The target is a putative pre-16S rRNA nuclease from bacteria. Its binding site combines helices, a short stretch of strand and nearby loops, with both hydrophobic and charged side chains.

Target sequence: MKTILCLDLGTAHTGIAISREGMLAEPLATIFESQKDKLLGKLLPFIAKNNPETIVIGVPHHGPLVETASSLKKELQKVFSGKIVLFSEDFSSRSARSLLKKSGKTLMRRKKSEHQTAAAIILEDYLDNADN

Starting binder, a 78-residue minibinder: PDLSYDELKRVAEELALKYYKIGKAANAANGNPDFVEQDIFASLRPIMKDLKAMGLSDAQLRVGKKIGFYKLRELMAQ

Modelled complex:
Amino acid sequence: MKTILCLDLGTAHTGIAISREGMLAEPLATIFESQKDKLLGKLLPFIAKNNPETIVIGVPHHGPLVETASSLKKELQKVFSGKIVLFSEDFSSRSARSLLKKSGKTLMRRKKSEHQTAAAIILEDYLDNADN
Amino acid sequence: PDLSYDELKRVAEELALKYYKIGKAANAANGNPDFVEQDIFASLRPIMKDLKAMGLSDAQLRVGKKIGFYKLRELMAQ
């Protein structure tokens, strides 16, 4: 059982990525929701459909999203019996992603998938660290 | 089969270049000539399939994936 969902929390959106074999991350979807009380209800179908063993929540080192992530974990624990991990994003990885986006090409296409792609990057970092 | 790190790096980077070119050509055929960050994940899938076909261990697959991922990011940034 190797299915992992990864969440990249934002103020108005949540990017979702998945790994079905515990080896390779893929962008899955973006939920547009700014109210944290409504976010859990929108996450539940993804959890039910994919039956993950682990949910990874990407957490910045600082800022209001740290508390949002902790609160979401507490709410998820009430309805999800698997493992829930708060995973800190590496500052250097986030900076490198920003530098690579400076090309400016195909901007509209990147905006549509940016959040779920960011979640996939977080999940790749998690997979690399979980095996060490 | 046991590959040295240098051998694995060469294979993973060659695969990354191969699937970068394929993905970029497919994008161009659909009117989107650029290779963007989401295309990295679409290219990693066939890279991993090819690495698995070589009979590599899980540890070797993880290293090859990491090499392929960063090579694709490098190619994208050019």

Each round mutates the binder and compares the variant with the current lead, the best design so far. All structures and contacts are computed, and every effect comes from a model's assessment of the predicted interface, not from measurement.

## Round 1: R73Y

Problem: In what direction, if any, would R73Y move predicted binding to the target?

Solution: Upward, and the variant becomes the current lead. In binder helix 3, Arg73 only grazes target Arg97 and Leu100, whereas Tyr73 rests against both and against Leu107. An aromatic ring plausibly suits these leucines better than a positive charge beside an arginine does. The pose also shifts, and binder Glu37 gains a salt bridge to target Arg97.

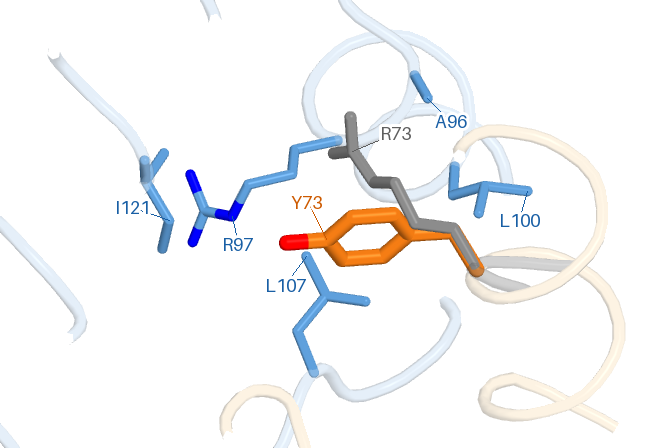
R73Y, with the old binder overlaid on the new pose, the old side chain gray, the new one orange, and target Arg97, Leu100 and Leu107 blue. In every panel, a dashed line is a polar contact in that particular model; the text follows the consensus of the predictions, so the two can differ.

## Round 2: R45N

Problem: What does R45N do to the modelled interaction?

Solution: Nothing notable; the interaction holds, and the lead is unchanged. Arg45, in binder helix 2, forms a salt bridge with target Glu26, while Asn45 only brushes that residue and Leu24. The bridge appears to contribute little.

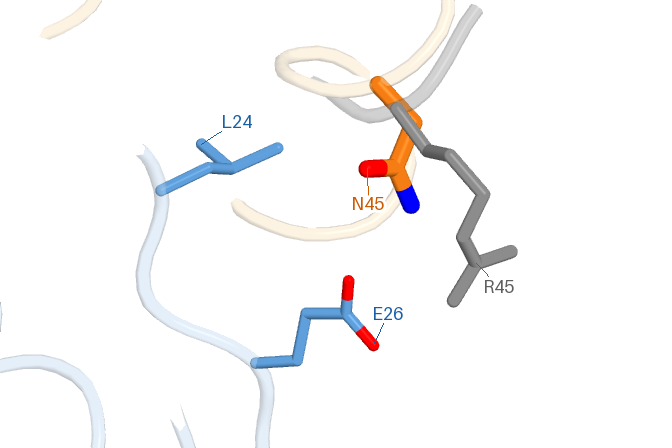
R45N beside target Leu24 and Glu26.

## Round 3: M76I

Problem: Where is the M76I variant predicted to land relative to the current lead?

Solution: On par, so Met76 stays. This position in binder helix 3 trades contact with target Leu107 for contact with Leu100, and several contacts with target Met108 drop away elsewhere. Either hydrophobic side chain seems able to find a leucine partner.

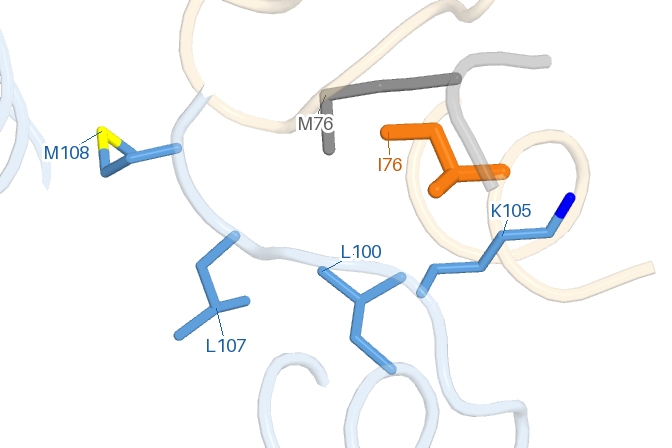
M76I among target Leu100, Leu107 and Met108.

## Round 4: N27H

Problem: Is the N27H variant predicted to be a poorer binder than the current lead?

Solution: Yes, a poorer one, and it is set aside. Asn27, in binder helix 1, lightly touches target Arg110; His27 has no lasting target contact. Binder Glu37 and Gln38 also lose contacts with target Arg109, so the cost may be indirect.

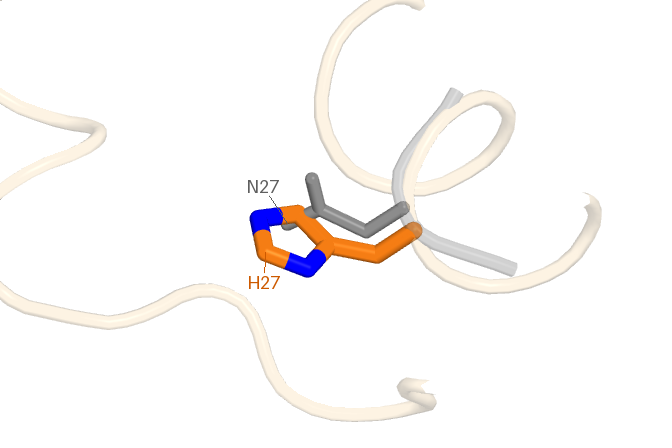
N27H, with the old binder overlaid on the new pose and no target residue near enough to draw.

## Round 5: N32E/L44M

Problem: Would the N32E/L44M variant bind more weakly than the current lead, or more strongly?

Solution: Far more strongly, by prediction, and both mutations are carried forward. In the binder's loop, Glu32 turns a glancing contact with target Arg110 into a salt bridge. In binder helix 2, Met44 lies against target Leu24 as leucine did. The new charge pair is a plausible explanation, but neither mutation is tested alone.

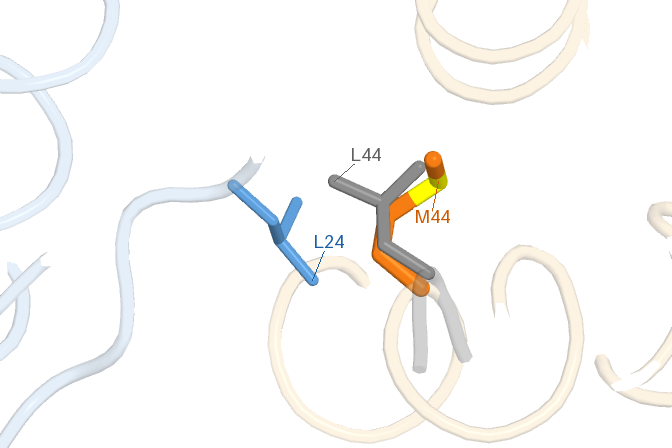
L44M against target Leu24.

## Round 6: V36E

Problem: Which way, if at all, would V36E move predicted binding?

Solution: Neither way; it stays about level, and Val36 remains. This binder loop residue sits against target Met108 and Arg110, whereas Glu36 merely skims Arg109 and Arg110 without forming a salt bridge. Hydrogen bonds to that target loop are lost, perhaps offset by new contacts at the binder's C-terminus.

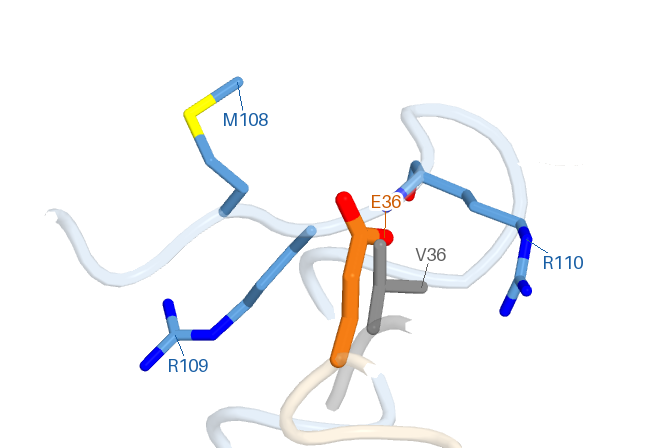
V36E near target Met108, Arg109 and Arg110.

## Round 7: N27W/R62L

Problem: What does N27W/R62L do to the interaction with the target?

Solution: It loosens the predicted interaction, and neither mutation is kept. Binder Trp27 makes fuller contact with target Arg110 than asparagine does. In binder helix 3, Leu62 keeps arginine's contact with target Met23 and adds Asp131. These added contacts do not explain the decline.

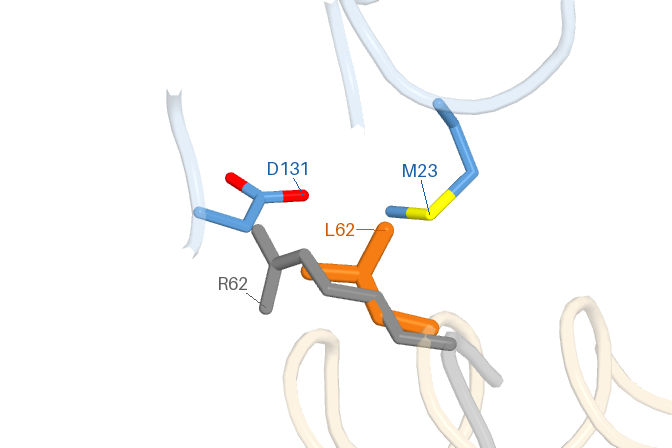
R62L beside target Met23 and Asp131.

## Round 8: N27Y/K65N

Problem: Where does the N27Y/K65N variant land relative to the current lead?

Solution: Far below it in predicted binding, so the lead stands. Binder Tyr27, like asparagine, hardly reaches target Arg110. In binder helix 3, Asn65 preserves the hydrogen bond to the backbone of target Met23, but loses lysine's packing against Leu24 and Glu124 and its salt bridge to Glu124. A short, neutral side chain probably serves this acidic patch poorly, though Tyr27 may share the cost.

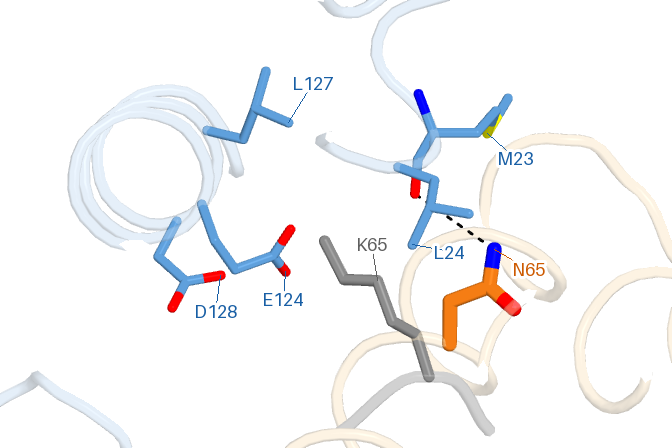
K65N with target Met23, Leu24, Glu124 and Asp128.

## Round 9: Q38I/F41Y

Problem: Is the Q38I/F41Y variant a poorer binder than the current lead?

Solution: Yes, far poorer as modelled, and it is dropped. Both positions lie in binder helix 2. Gln38 hydrogen-bonds to the backbone of target Arg110 and Lys112, which an isoleucine side chain cannot do. Binder Phe41 nestles among target Pro27, Thr117, Ala120, Ile121 and Glu124; Tyr41 keeps Pro27 and Ala120 and adds Ala25, but loses the rest. Its hydroxyl may fit this largely nonpolar pocket badly, although either mutation could account for the fall.

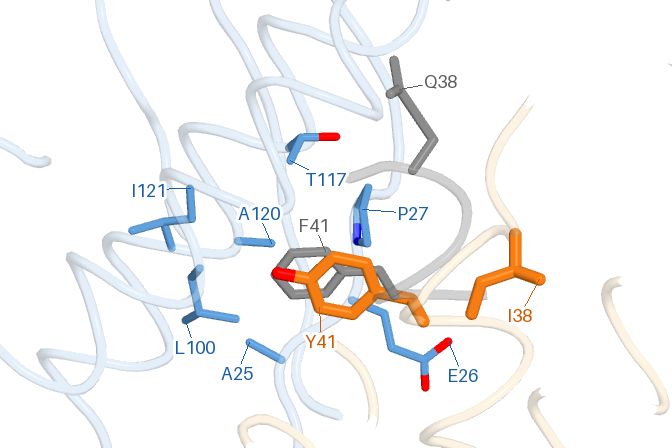
Q38I/F41Y with target Pro27, Thr117, Ala120 and Ile121.

## Round 10: E32Q/D58Y

Problem: Would binding be weaker or stronger with E32Q/D58Y?

Solution: Far weaker, the prediction says, and the lead is retained. Binder Gln32 lacks the charge that pairs Glu32 with target Arg110, while Tyr58 adds bulk where Asp58, in binder helix 3, meets target Met23. The variant cannot be placed reliably on the target, so its contacts are unknown and the cause stays open.

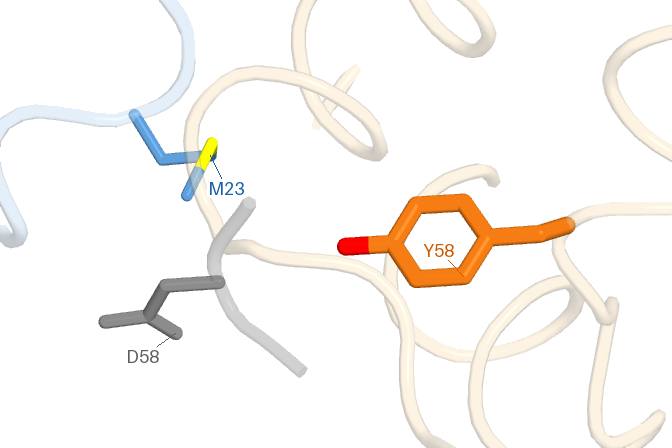
D58Y near target Met23, with the variant overlaid on the earlier design's pose.

## Round 11: D34S/Q38I

Problem: In what direction, if any, would D34S/Q38I move computed binding?

Solution: Sharply downward, so neither mutation is adopted. In the binder's loop, Ser34 loses the hydrogen bond that the Asp34 backbone makes to target Arg110. Binder Ile38 gives up glutamine's hydrogen bonds and only grazes target Leu107. The pose shifts, and binder Glu32 and Val36 also let go of target Arg110. Both variants containing Q38I fare badly, which suggests that glutamine matters, though the mutation is not isolated.

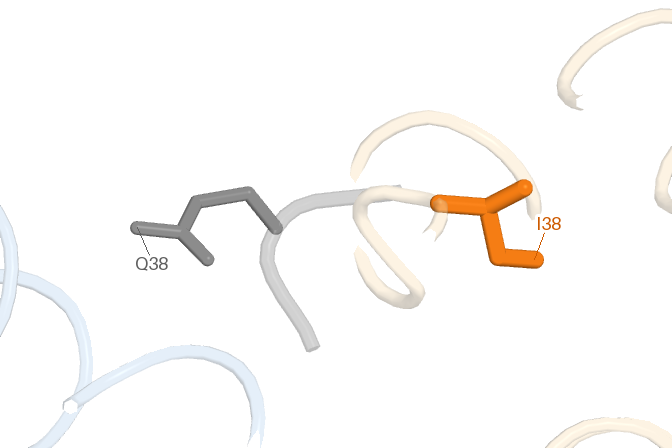
Q38I, with the old binder overlaid on the new pose and no target residue within drawing range.

## Round 12: F41V/R62P

Problem: What does F41V/R62P do to the predicted interaction?

Solution: It loosens it greatly, and the lead stays. Binder Val41 is probably too small for the pocket around target Ala120 and Ile121 that phenylalanine fills. Proline may distort binder helix 3 where Arg62 meets target Met23. With no trustworthy pose for the variant, both ideas rest on general chemistry.

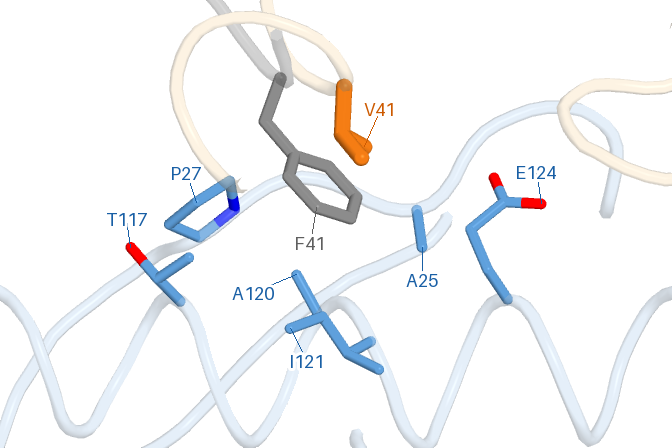
F41V among target Pro27, Thr117, Ala120 and Ile121, with the variant overlaid on the earlier design's pose.

## Round 13: Y70A

Problem: Where is the Y70A variant expected to land relative to the current lead?

Solution: Above it, and it takes over as the lead. Tyr70, in binder helix 3, presses against target Ala96, which Ala70 scarcely reaches. Elsewhere, binder Glu37 gains packing against target Arg109, while binder Tyr73 loses target Leu107. Removing the ring may let the surrounding interface settle more comfortably, so a contact is not necessarily a benefit.

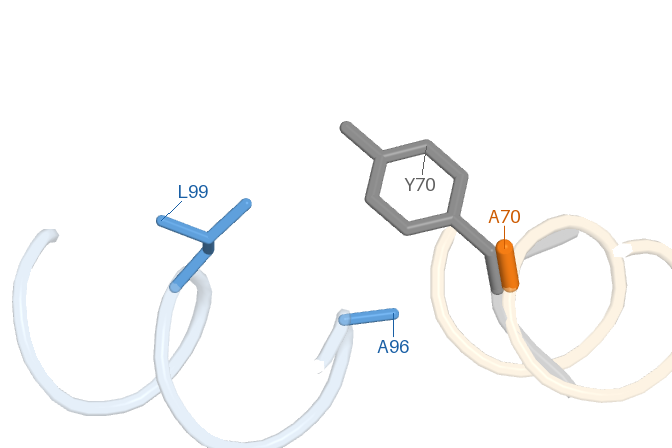
Y70A beside target Ala96 and Leu99.

## Round 14: R45P

Problem: Is the R45P variant a poorer binder than the current lead?

Solution: No, it is predicted to be about equivalent, and Arg45 stays. Binder Pro45 replaces the salt bridge to target Glu26 with packing against Leu24 and Glu26. Proline often disrupts helices, yet the model tolerates it here. As in round 2, the bridge looks dispensable.

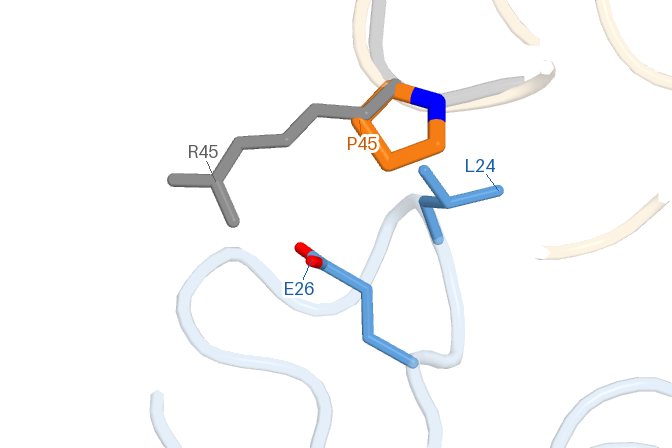
R45P next to target Leu24 and Glu26.

## Round 15: F41L/L61F

Problem: Would the F41L/L61F variant bind more weakly than the current lead, or more strongly?

Solution: Much more weakly, as modelled, and it is discarded. Binder Leu41 keeps only target Pro27, losing phenylalanine's reach to Thr117, Ala120, Ile121 and Glu124. In binder helix 3, Phe61 meets target Met23 as leucine does. An underfilled pocket would fit the lost contacts, but a cost from the larger Phe61 cannot be excluded.

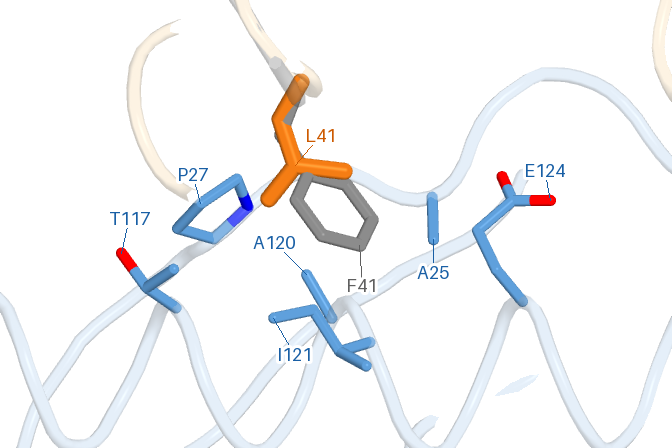
F41L among target Pro27, Thr117, Ala120, Ile121 and Glu124.

## Round 16: D39N

Problem: Which way, if at all, would D39N move predicted binding?

Solution: Downward, so Asp39 is kept. This residue in binder helix 2 forms a salt bridge with target Arg110, whereas Asn39 makes no stable target contact. Binder Val36 and Glu37 also lose contacts with the same target loop. Because aspartate and asparagine are nearly the same size, the negative charge is probably what matters.

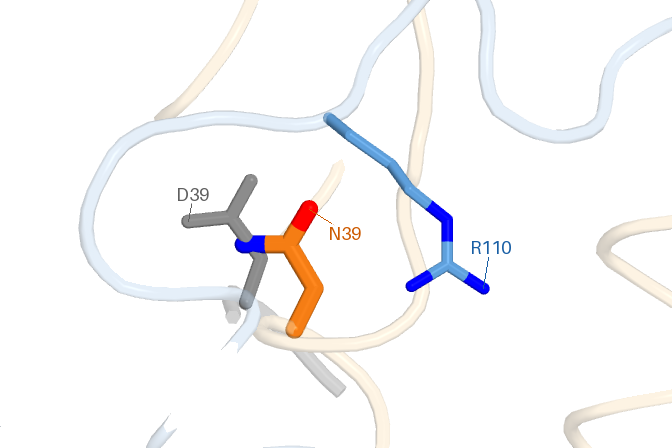
D39N near target Arg110.

## Round 17: R45D/A70I

Problem: What does R45D/A70I do to the interaction with the target?

Solution: It loosens the modelled interaction, and the lead is unchanged. Binder Asp45 puts a negative charge beside target Glu26, where arginine forms a salt bridge. Binder Ile70 restores packing against target Ala96. Charge repulsion could hurt even where attraction adds little, and renewed bulk could undo the gain of round 13; this variant cannot separate the two.

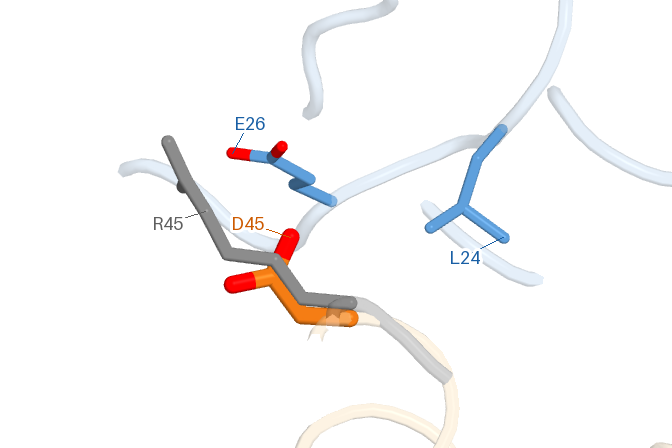
R45D beside target Leu24 and Glu26.

## The resulting design

The best design overall is the lead from round 13, carrying N32E/L44M/Y70A/R73Y. It is predicted to bind far better than the start, and its interface is modelled with confidence.

Final sequence: PDLSYDELKRVAEELALKYYKIGKAANAANGEPDFVEQDIFASMRPIMKDLKAMGLSDAQLRVGKKIGFAKLYELMAQ

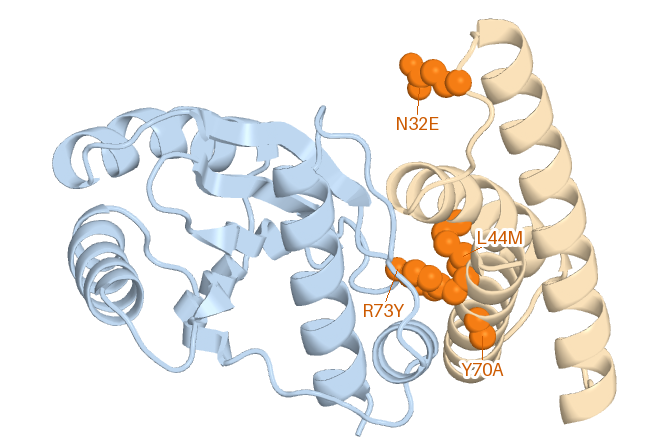
The whole final complex, with the target pale blue, the binder pale orange and the side chains that differ from the start as orange spheres.

## What this target wants from a binder

The predictions favor acidic side chains placed to pair with the target's basic loop. Binder Glu32 and Asp39 both bridge to target Arg110, with the cleaner evidence for Asp39, while binder Glu37 and Gln38 hydrogen-bond to the loop's backbone. Placement matters, since another acid at binder position 36 brings no gain.

They also appear to favor binder Phe41 in the pocket between target Pro27 and Ile121, and a long, positive Lys65 facing target Glu124 and Asp128. As with binder Gln38, this evidence comes from paired mutations. Along binder helix 3, the predictions prefer tyrosine at 73, against target Arg97 and Leu100, and a small residue at 70. Binder Met44 and Met48 cover target Leu24, and binder position 76 accepts methionine or isoleucine.

The predictions argue against neutralizing binder Asp39, and against variants that replace Gln38, Phe41 or Lys65, put a ring at 27 or add bulk at 70. Binder position 45 tolerates losing its charge, but an acid there, facing target Glu26, is probably best avoided.